A tryptophan flanked by charged residues on a helix is the landmark of this site on the target, an acetyltransferase (GNAT) domain-containing protein from Nitrobacteraceae. The binder was a 75-residue minibinder built from two helices. All structures and binding effects described here were predicted by computer, not measured in a laboratory.

Target: MFVRLPLEEELGTFVELARMAMAESYPDEPFSEQAAAATFRRYLDTAAPTFFFCDDRGRVAGVLQATISAFDFSDGIFTTLCGTFVHPDYRGTRAAALLIAEFCRWSDRLGAVKSTGGNDNRLTTERTTRLLGHFGFERVGAFVTRKRGA

Starting binder: MSKKKKKKKKKILILEKILKNLIPYLLEIIINIKEKLEKSDDEKDRKKLKKAIKETEKQIRKTIKKLEKVKKKRK

This is the structural model for those sequences.
């Protein structure tokens, strides 16, 4: 089991993983195959966003989405761990840990001054928080959301 | 220099830094895939790993080409 970049031919695999992740994180939001395909195409063309696959002997065990941002008042860049989805058949394996380790290595190689994580789906468990802590992430705040019309 | 030119120049410098650092990262990815290829005895797995090397080499070439374009714009 190891982490690599998604291949151009793996669009179908990417879309199905995105469907599962979207259904789990935002079950009330309809999934769009066209939007997922467009996102993967942007990854292929620009590496923005960037995706990592966890490969288990040719089967994709999980995916991590990452982005690169610039500070408004500094010359530095920072990276964001946007989310991690492990295929249900690989829950309890090293897949999530391997994906997060590669995100950290990628971020360090890019010269990012920091990495941030978190999202508004709030599916982060105590186990996930402990896992991130092993990679040096600290809980530094709250992620807040507002529904339209609230 | 106008505000518009300063903002464009900052974007170019950041992009140049990202592209410069991405090349050695992609080379490390290839090394890791080659190590996995050496240990694999499954023909389907080996074929996929060889394809992953070729695609990563293609990404390196694209990155170098883009870096050259960005360096021209920096002048």
């Amino acid at each position: 089991m190891f982490v690599r970049l998604p291949l151009e031919e793996e669009l179908g695999t990417f879309v199905e993983l995105a469907r599962m992740a979207m259904a789990e994180s935002y079950p009330d939001e309809p999934f769009s195959e066209q939007a997922a395909a467009a996102t993967f195409r942007r990854y292929l063309d620009t590496a923005a966003p960037t995706f990592f696959f966890c490969d288990d002997r040719g089967r994709v065990a999980g995916v991590l989405q990452a982005t690169i941002s610039a500070f408004d008042f500094s010359d530095g860049i920072f990276t964001t761990l946007c989310g991690t989805f492990v295929h249900p058949d690989y829950r309890g394996t090293r897949a999530a840990a391997l994906l997060i380790a590669e995100f950290c290595r990628w971020s360090d190689r890019l010269g990012a001054v920091k990495s941030t994580g978190g999202n508004d789906n709030r599916l982060t468990t105590e186990r996930t928080t402990r896992l991130l802590g092993h990679f040096g992430f600290e809980r530094v705040g709250a992620f807040v959301t507002r529904k339209r019309g609230a | 220099m106008s505000k518009k030119k300063k903002k464009k120049k900052k974007k170019i410098l950041i992009l140049e830094k990202i592209l410069k650092n991405l090349i050695p990262y992609l080379l490390e990815i290839i090394i890791n895939i080659k190590e996995k290829l050496e240990k694999s005895d499954d023909e389907k797995d080996r074929k996929k790993l060889k394809k992953a090397i070729k695609e990563t080499e293609k990404q390196i070439r694209k990155t170098i080409k883009k870096l050259e374009k960005v360096k021209k714009k920096r002048k």

The binder's first helix lay against the target's W106, R109 and L110, while its second ran past target L7, E8 and E9. Each mutant was made from, and compared with, the best design so far, called the incumbent.

## E55F

E55F improved predicted binding and became the incumbent. On the binder's second helix, E55 had rested against target L7 with its negative charge near E8. Phenylalanine kept the L7 contact and added target L44. The gain plausibly came from removing a repulsion while covering nonpolar surface.

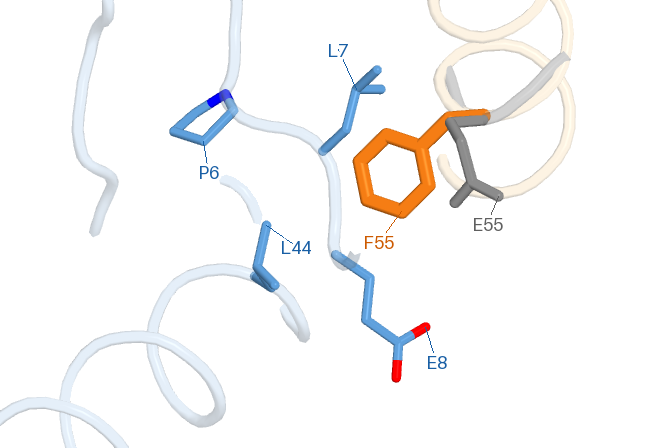
E55F beside target P6, L7, E8 and L44, with the old side chain gray, the new one orange and the target blue. Only one of the repeated predictions is pictured each time, with dashes for its possible hydrogen bonds; the discussion ignores those that don't recur across predictions.

## K44E

Predicted binding was unchanged by K44E, and the incumbent stayed. Neither side chain at this second-helix position made lasting contact with the target, which may explain why reversing the charge mattered so little.

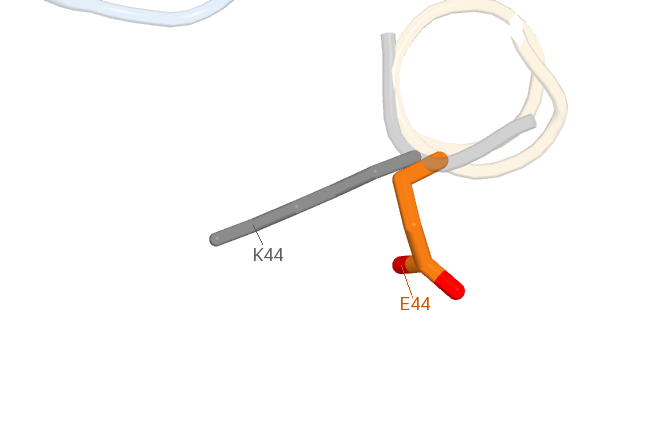
K44E, with no target residue near enough to draw.

## K10R

K10R performed on a par with the incumbent in silico and was not kept. Like lysine, arginine on the first helix hydrogen-bonded to the backbone of target F71 and S74. It added a salt bridge to target D75, but exposed ion pairs often gain little because they compete with water.

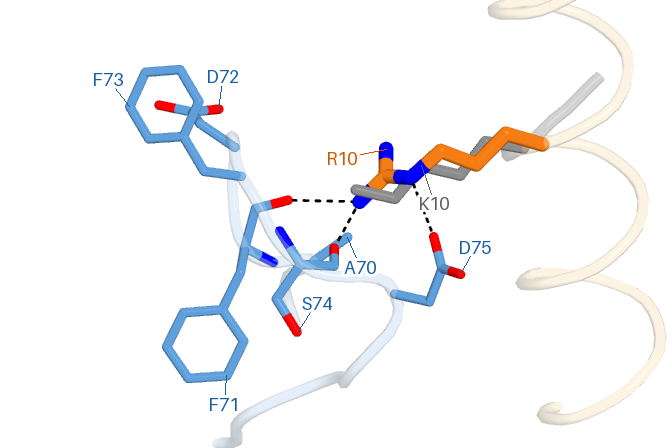
K10R beside the target loop from A70 to D75.

## K62N

With K62N, predicted affinity held level, so the lysine remained. A salt bridge from the second helix to target D45 gave way to a hydrogen bond with that residue's backbone, apparently an even trade.

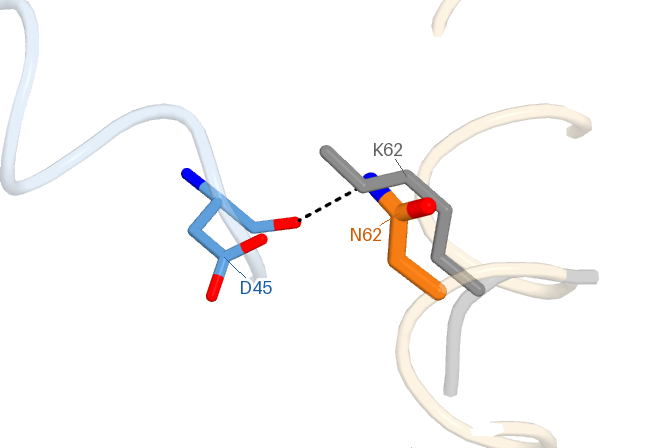
K62N beside target D45.

## K10R, L22M and Y25A

Combining K10R, L22M and Y25A on the first helix reduced predicted binding, and the mutant was dropped. Y25 had hydrogen-bonded to target E102 and lain against E102, W106 and R109, whereas alanine reached only R109. M22 kept leucine's contact with target L110 but lost A47. Since K10R alone had been neutral, suspicion fell on the other two, particularly the loss of the ring.

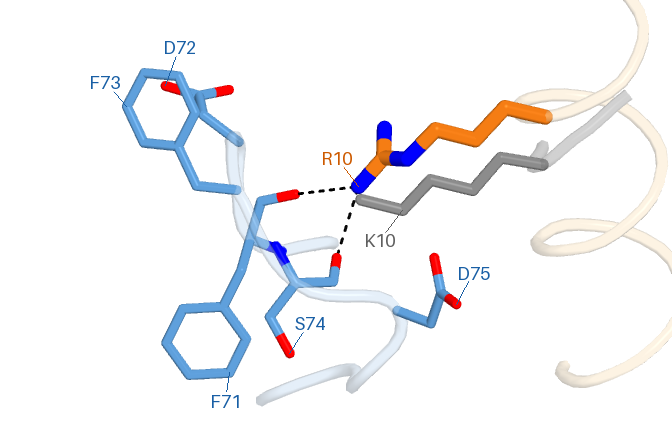
K10R with target F71, S74, D75 and their neighbors.

## L26V, N32I and K48Y

The mutant carrying L26V, N32I and K48Y underperformed badly in silico and was discarded. Positions 26 and 32 on the first helix only grazed the target, before and after. On the second, tyrosine replaced K48's salt bridge to target E10 with hydrogen bonds to R4 and E10, and nestled against R4, L7 and G58. These contacts did not explain so large a loss.

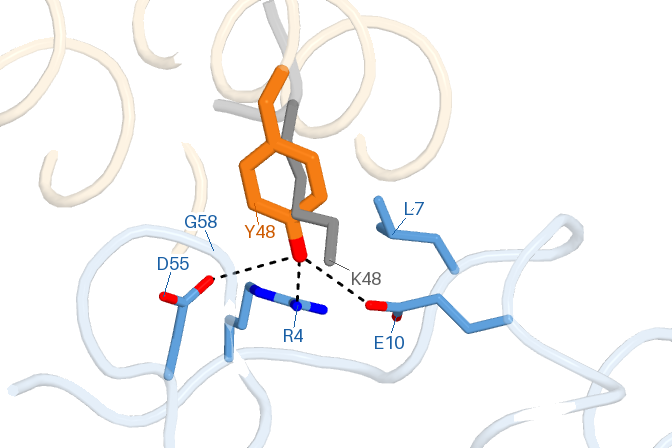
K48Y among target R4, L7, E10, D55 and G58.

## K10R, N32A and K48M

K10R, N32A and K48M together left predicted binding unchanged and were not adopted. R10 again reached target D75, and A32 gave up a marginal contact. Methionine lost the E10 salt bridge but lay against target R4 and L7 without lysine's repulsion from R4, so the effects may have cancelled.

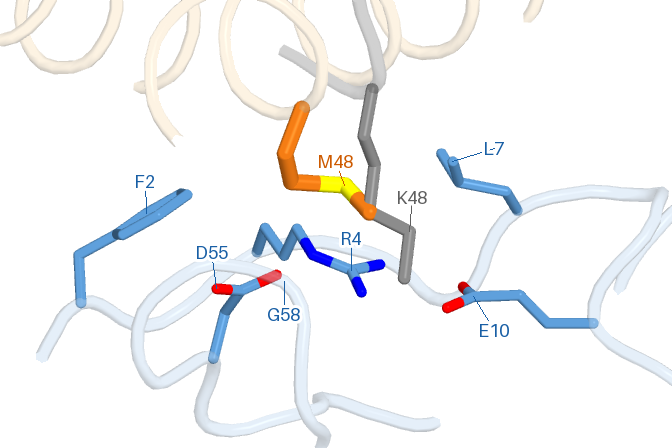
K48M near target R4, L7 and E10.

## I18A, L22I and D45L

Predicted affinity was much lower with I18A, L22I and D45L, so the incumbent stood. On the first helix, alanine lost I18's hold on target I68 and I77, and I22 shifted from target A47 to A48 and P49 while keeping L110. On the second, L45 still touched target R57, shedding both a repulsion from D55 and a hydrogen bond to the G58 backbone. Lost hydrophobic packing at binder position 18 was a plausible cause, though it was not isolated.

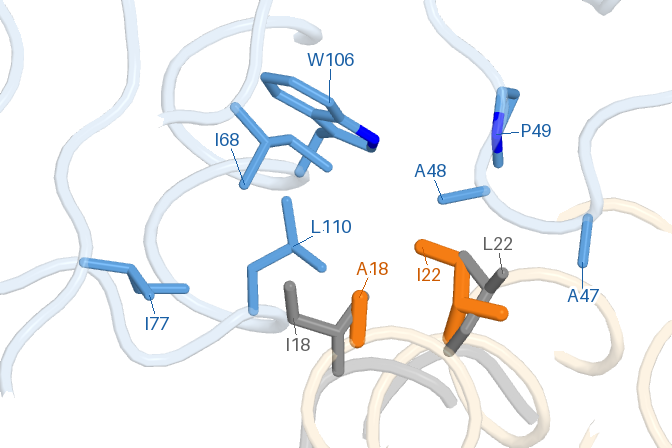
L22I and I18A near target A47, A48, P49, I68, I77 and L110.

## K36S

K36S made no appreciable difference to predicted binding and was set aside. Serine on the first helix touched target F2 as lysine had, suggesting that this contact needed neither length nor charge.

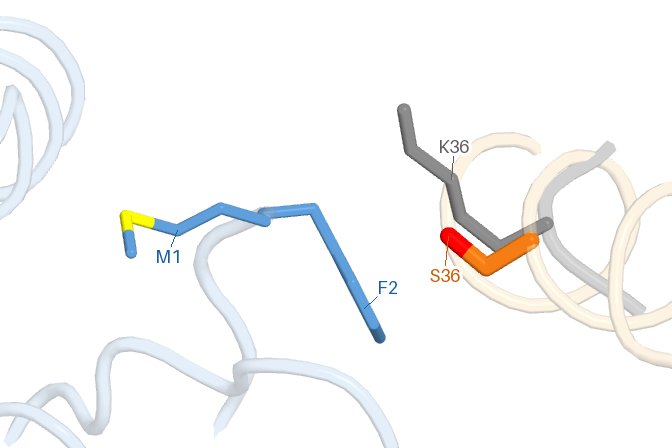
K36S beside target M1 and F2.

## I29L, I33H and K44E

I29L, I33H and K44E jointly outperformed the incumbent in silico and replaced it. On the first helix, I29 and I33 had only brushed the target. Now L29 sat against target L5, and H33 against F2 and R4. E44 met target R57, as did binder D42, while binder Y25 gained target F52. Leucine's different branching and histidine's flat ring may have fitted the surface better. K44E alone had been neutral earlier, but the credit could not be assigned to any one mutation.

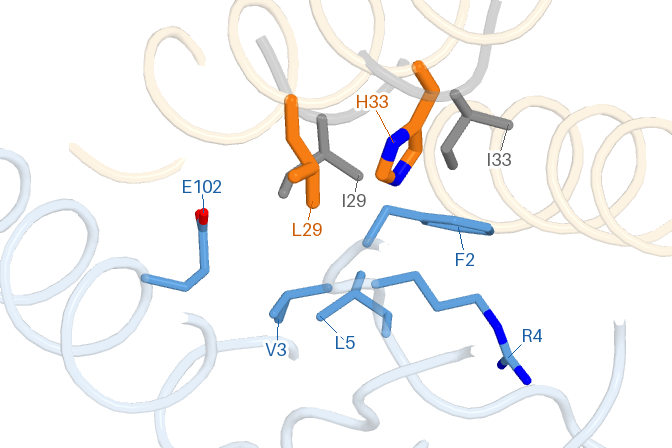
I33H and I29L near target F2, V3, R4, L5 and E102.

## K10R, I30L and K48M

Predicted affinity stayed level with K10R, I30L and K48M, and none was retained. R10 added its usual salt bridge, and position 30 on the first helix remained out of contact. M48 exchanged salt bridges to target E10 and D55 for packing against F2, while still touching D55 and G58.

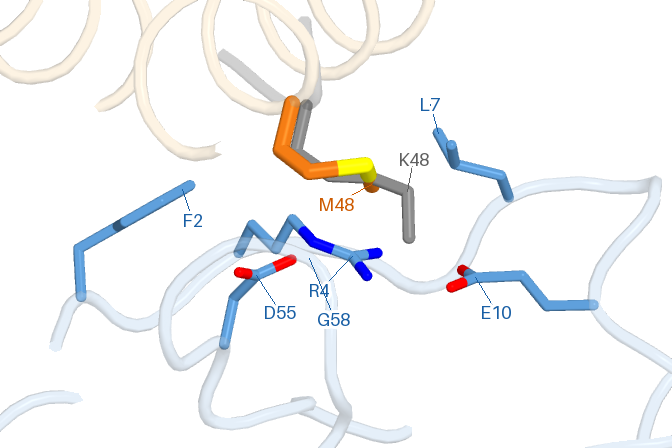
K48M near target F2, E10, D55 and G58.

## N21E, E28S and K36S

N21E, E28S and K36S, all on the first helix, left predicted binding unchanged and were not carried forward. E21 still touched target L110 but lost the hydrogen bond to its backbone. S28 gave up a salt bridge to target R109, and S36 lost F2. These contacts appeared dispensable.

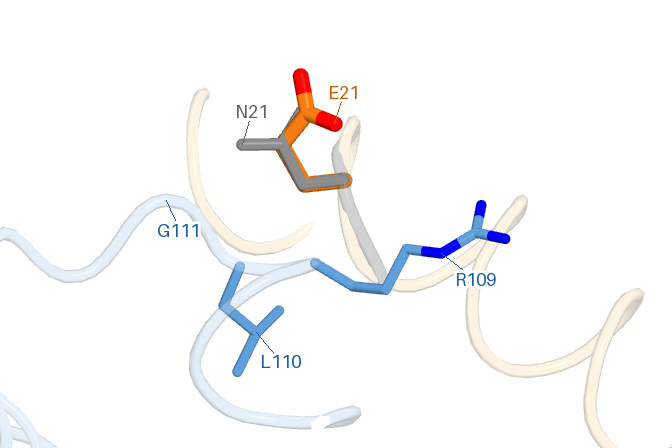
N21E beside target R109, L110 and G111.

## K5E, K10R and F55R

A mutant with K5E, K10R and F55R roughly matched the incumbent in silico without displacing it. Position 5 on the first helix stayed clear of the target, and R10 behaved as before. R55 retained packing on target L5 and L7 and hydrogen-bonded to the backbone of P6 and L44. This suggested that a ring was not essential, and that a large side chain without negative charge could serve.

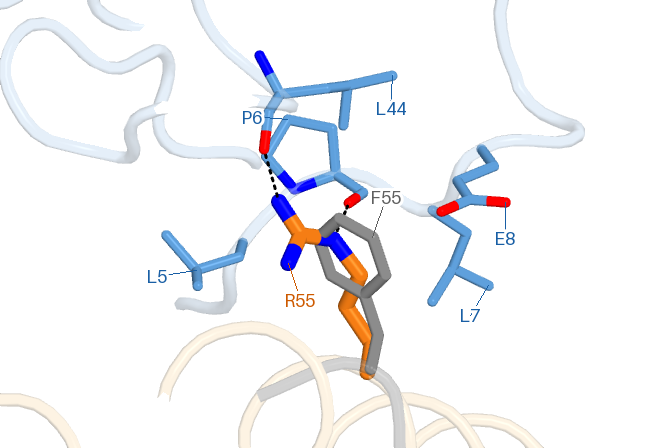
F55R among target L5, P6, L7, E8 and L44.

## L27K

L27K did not shift predicted affinity and was passed over. Neither leucine nor lysine at this first-helix position engaged the target consistently.

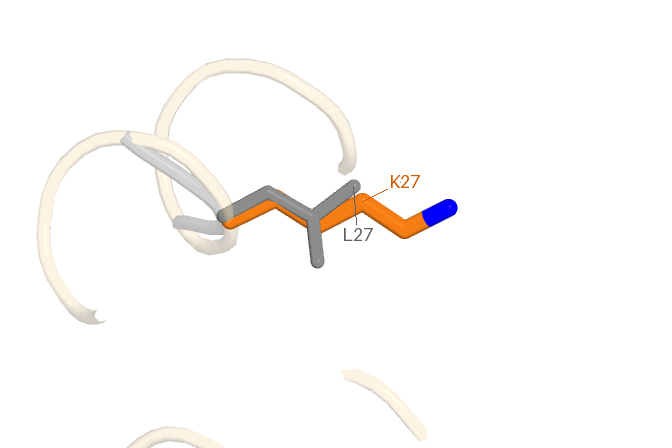
L27K, with no target residue close enough to show.

## K48M

On its own, K48M left predicted binding unchanged, so K48 stayed. Methionine again lay against target F2, D55 and G58. Added packing and relief from target R4's like charge seemed to offset the lost salt bridges.

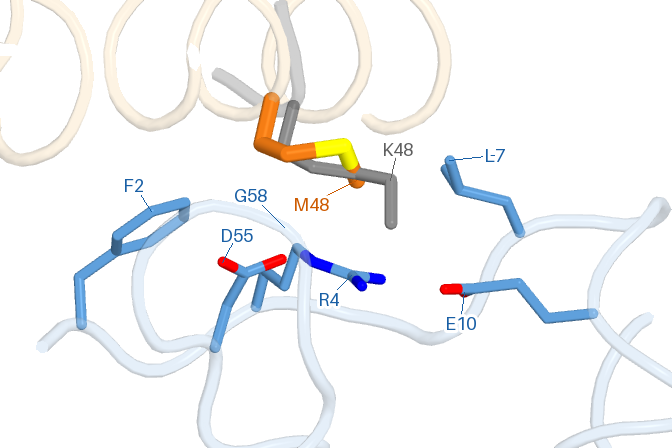
K48M surrounded by target F2, R4, L7, E10, D55 and G58.

## N21D, A52M and K66H

N21D, A52M and K66H sharply reduced predicted binding and were rejected. D21 lost the hydrogen bond to target L110, although that loss had been tolerated with E21. On the second helix, H66 lost lysine's salt bridge and backbone hydrogen bond to target D45. M52 reached target F2 and L7 as well as R4, while binder Y25 lost target F52 and E102. The bulkier methionine may have disturbed the binder's seating, but no mutation was tested separately.

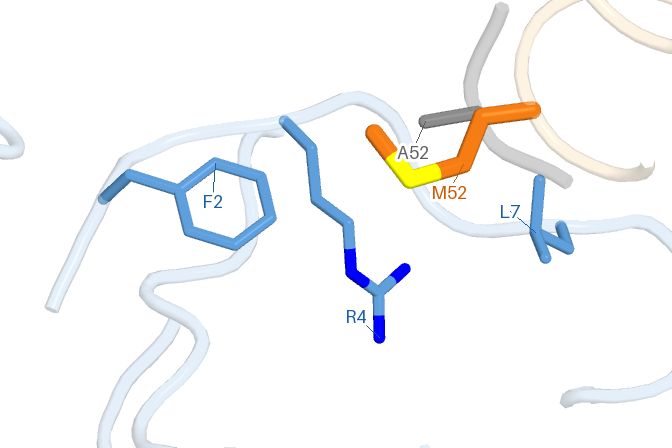
A52M beside target F2, R4 and L7.

## D45E

Predicted affinity was about the same with D45E, and the incumbent remained. The binder's aspartate had hydrogen-bonded to the backbone of target R57 while sitting near the like-charged D55. Glutamate left both and touched target F2, perhaps trading a benefit and a penalty of similar size.

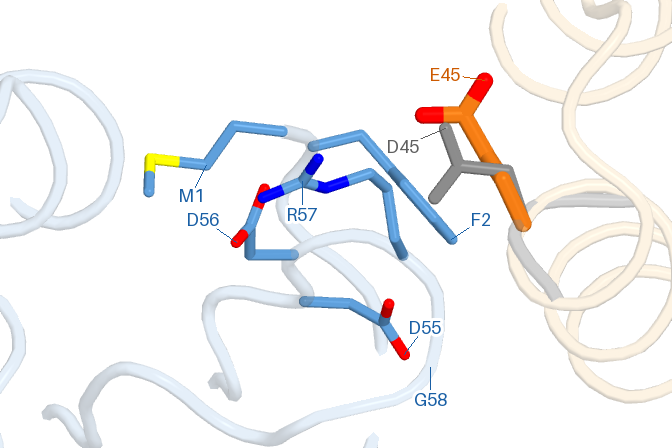
D45E near target F2, D55, R57 and G58.

## The resulting design

The best design carried E55F, I29L, I33H and K44E. It far outperformed the starting binder in silico, with a confidently predicted interface.

Final binder: MSKKKKKKKKKILILEKILKNLIPYLLELIINHKEKLEKSDDEEDRKKLKKAIKFTEKQIRKTIKKLEKVKKKRK

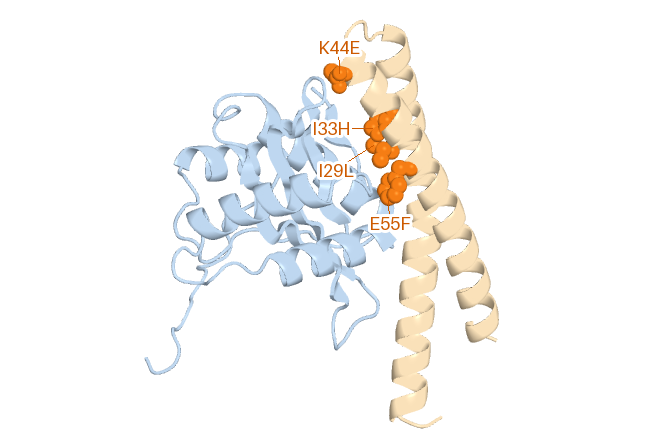
The final complex, with the target pale blue, the binder pale orange and the mutated side chains as orange spheres.

## What this target wants

The predictions favor a large side chain at binder position 55, either phenylalanine or arginine, covering target L5 and L7 without placing a negative charge beside E8. They also favor L29, H33 and E44 as a set, facing target L5, F2, R4 and R57.

The first helix appears to rest on hydrophobic I18 against target I68 and I77, L22 against A47 and L110, and aromatic Y25 against E102, W106 and R109. On the second helix, a small residue at 52 and lysine at 66, paired with target D45, look safest. These preferences are inferred from combined mutations, as is the caution against the L26V, N32I and K48Y set.

Binder positions 10, 27, 36 and 62 tolerated the substitutions tried, and 48 accepted lysine or methionine. The predictions argue against shrinking I18 or Y25, and against assuming that an extra salt bridge or a bulkier side chain will raise affinity.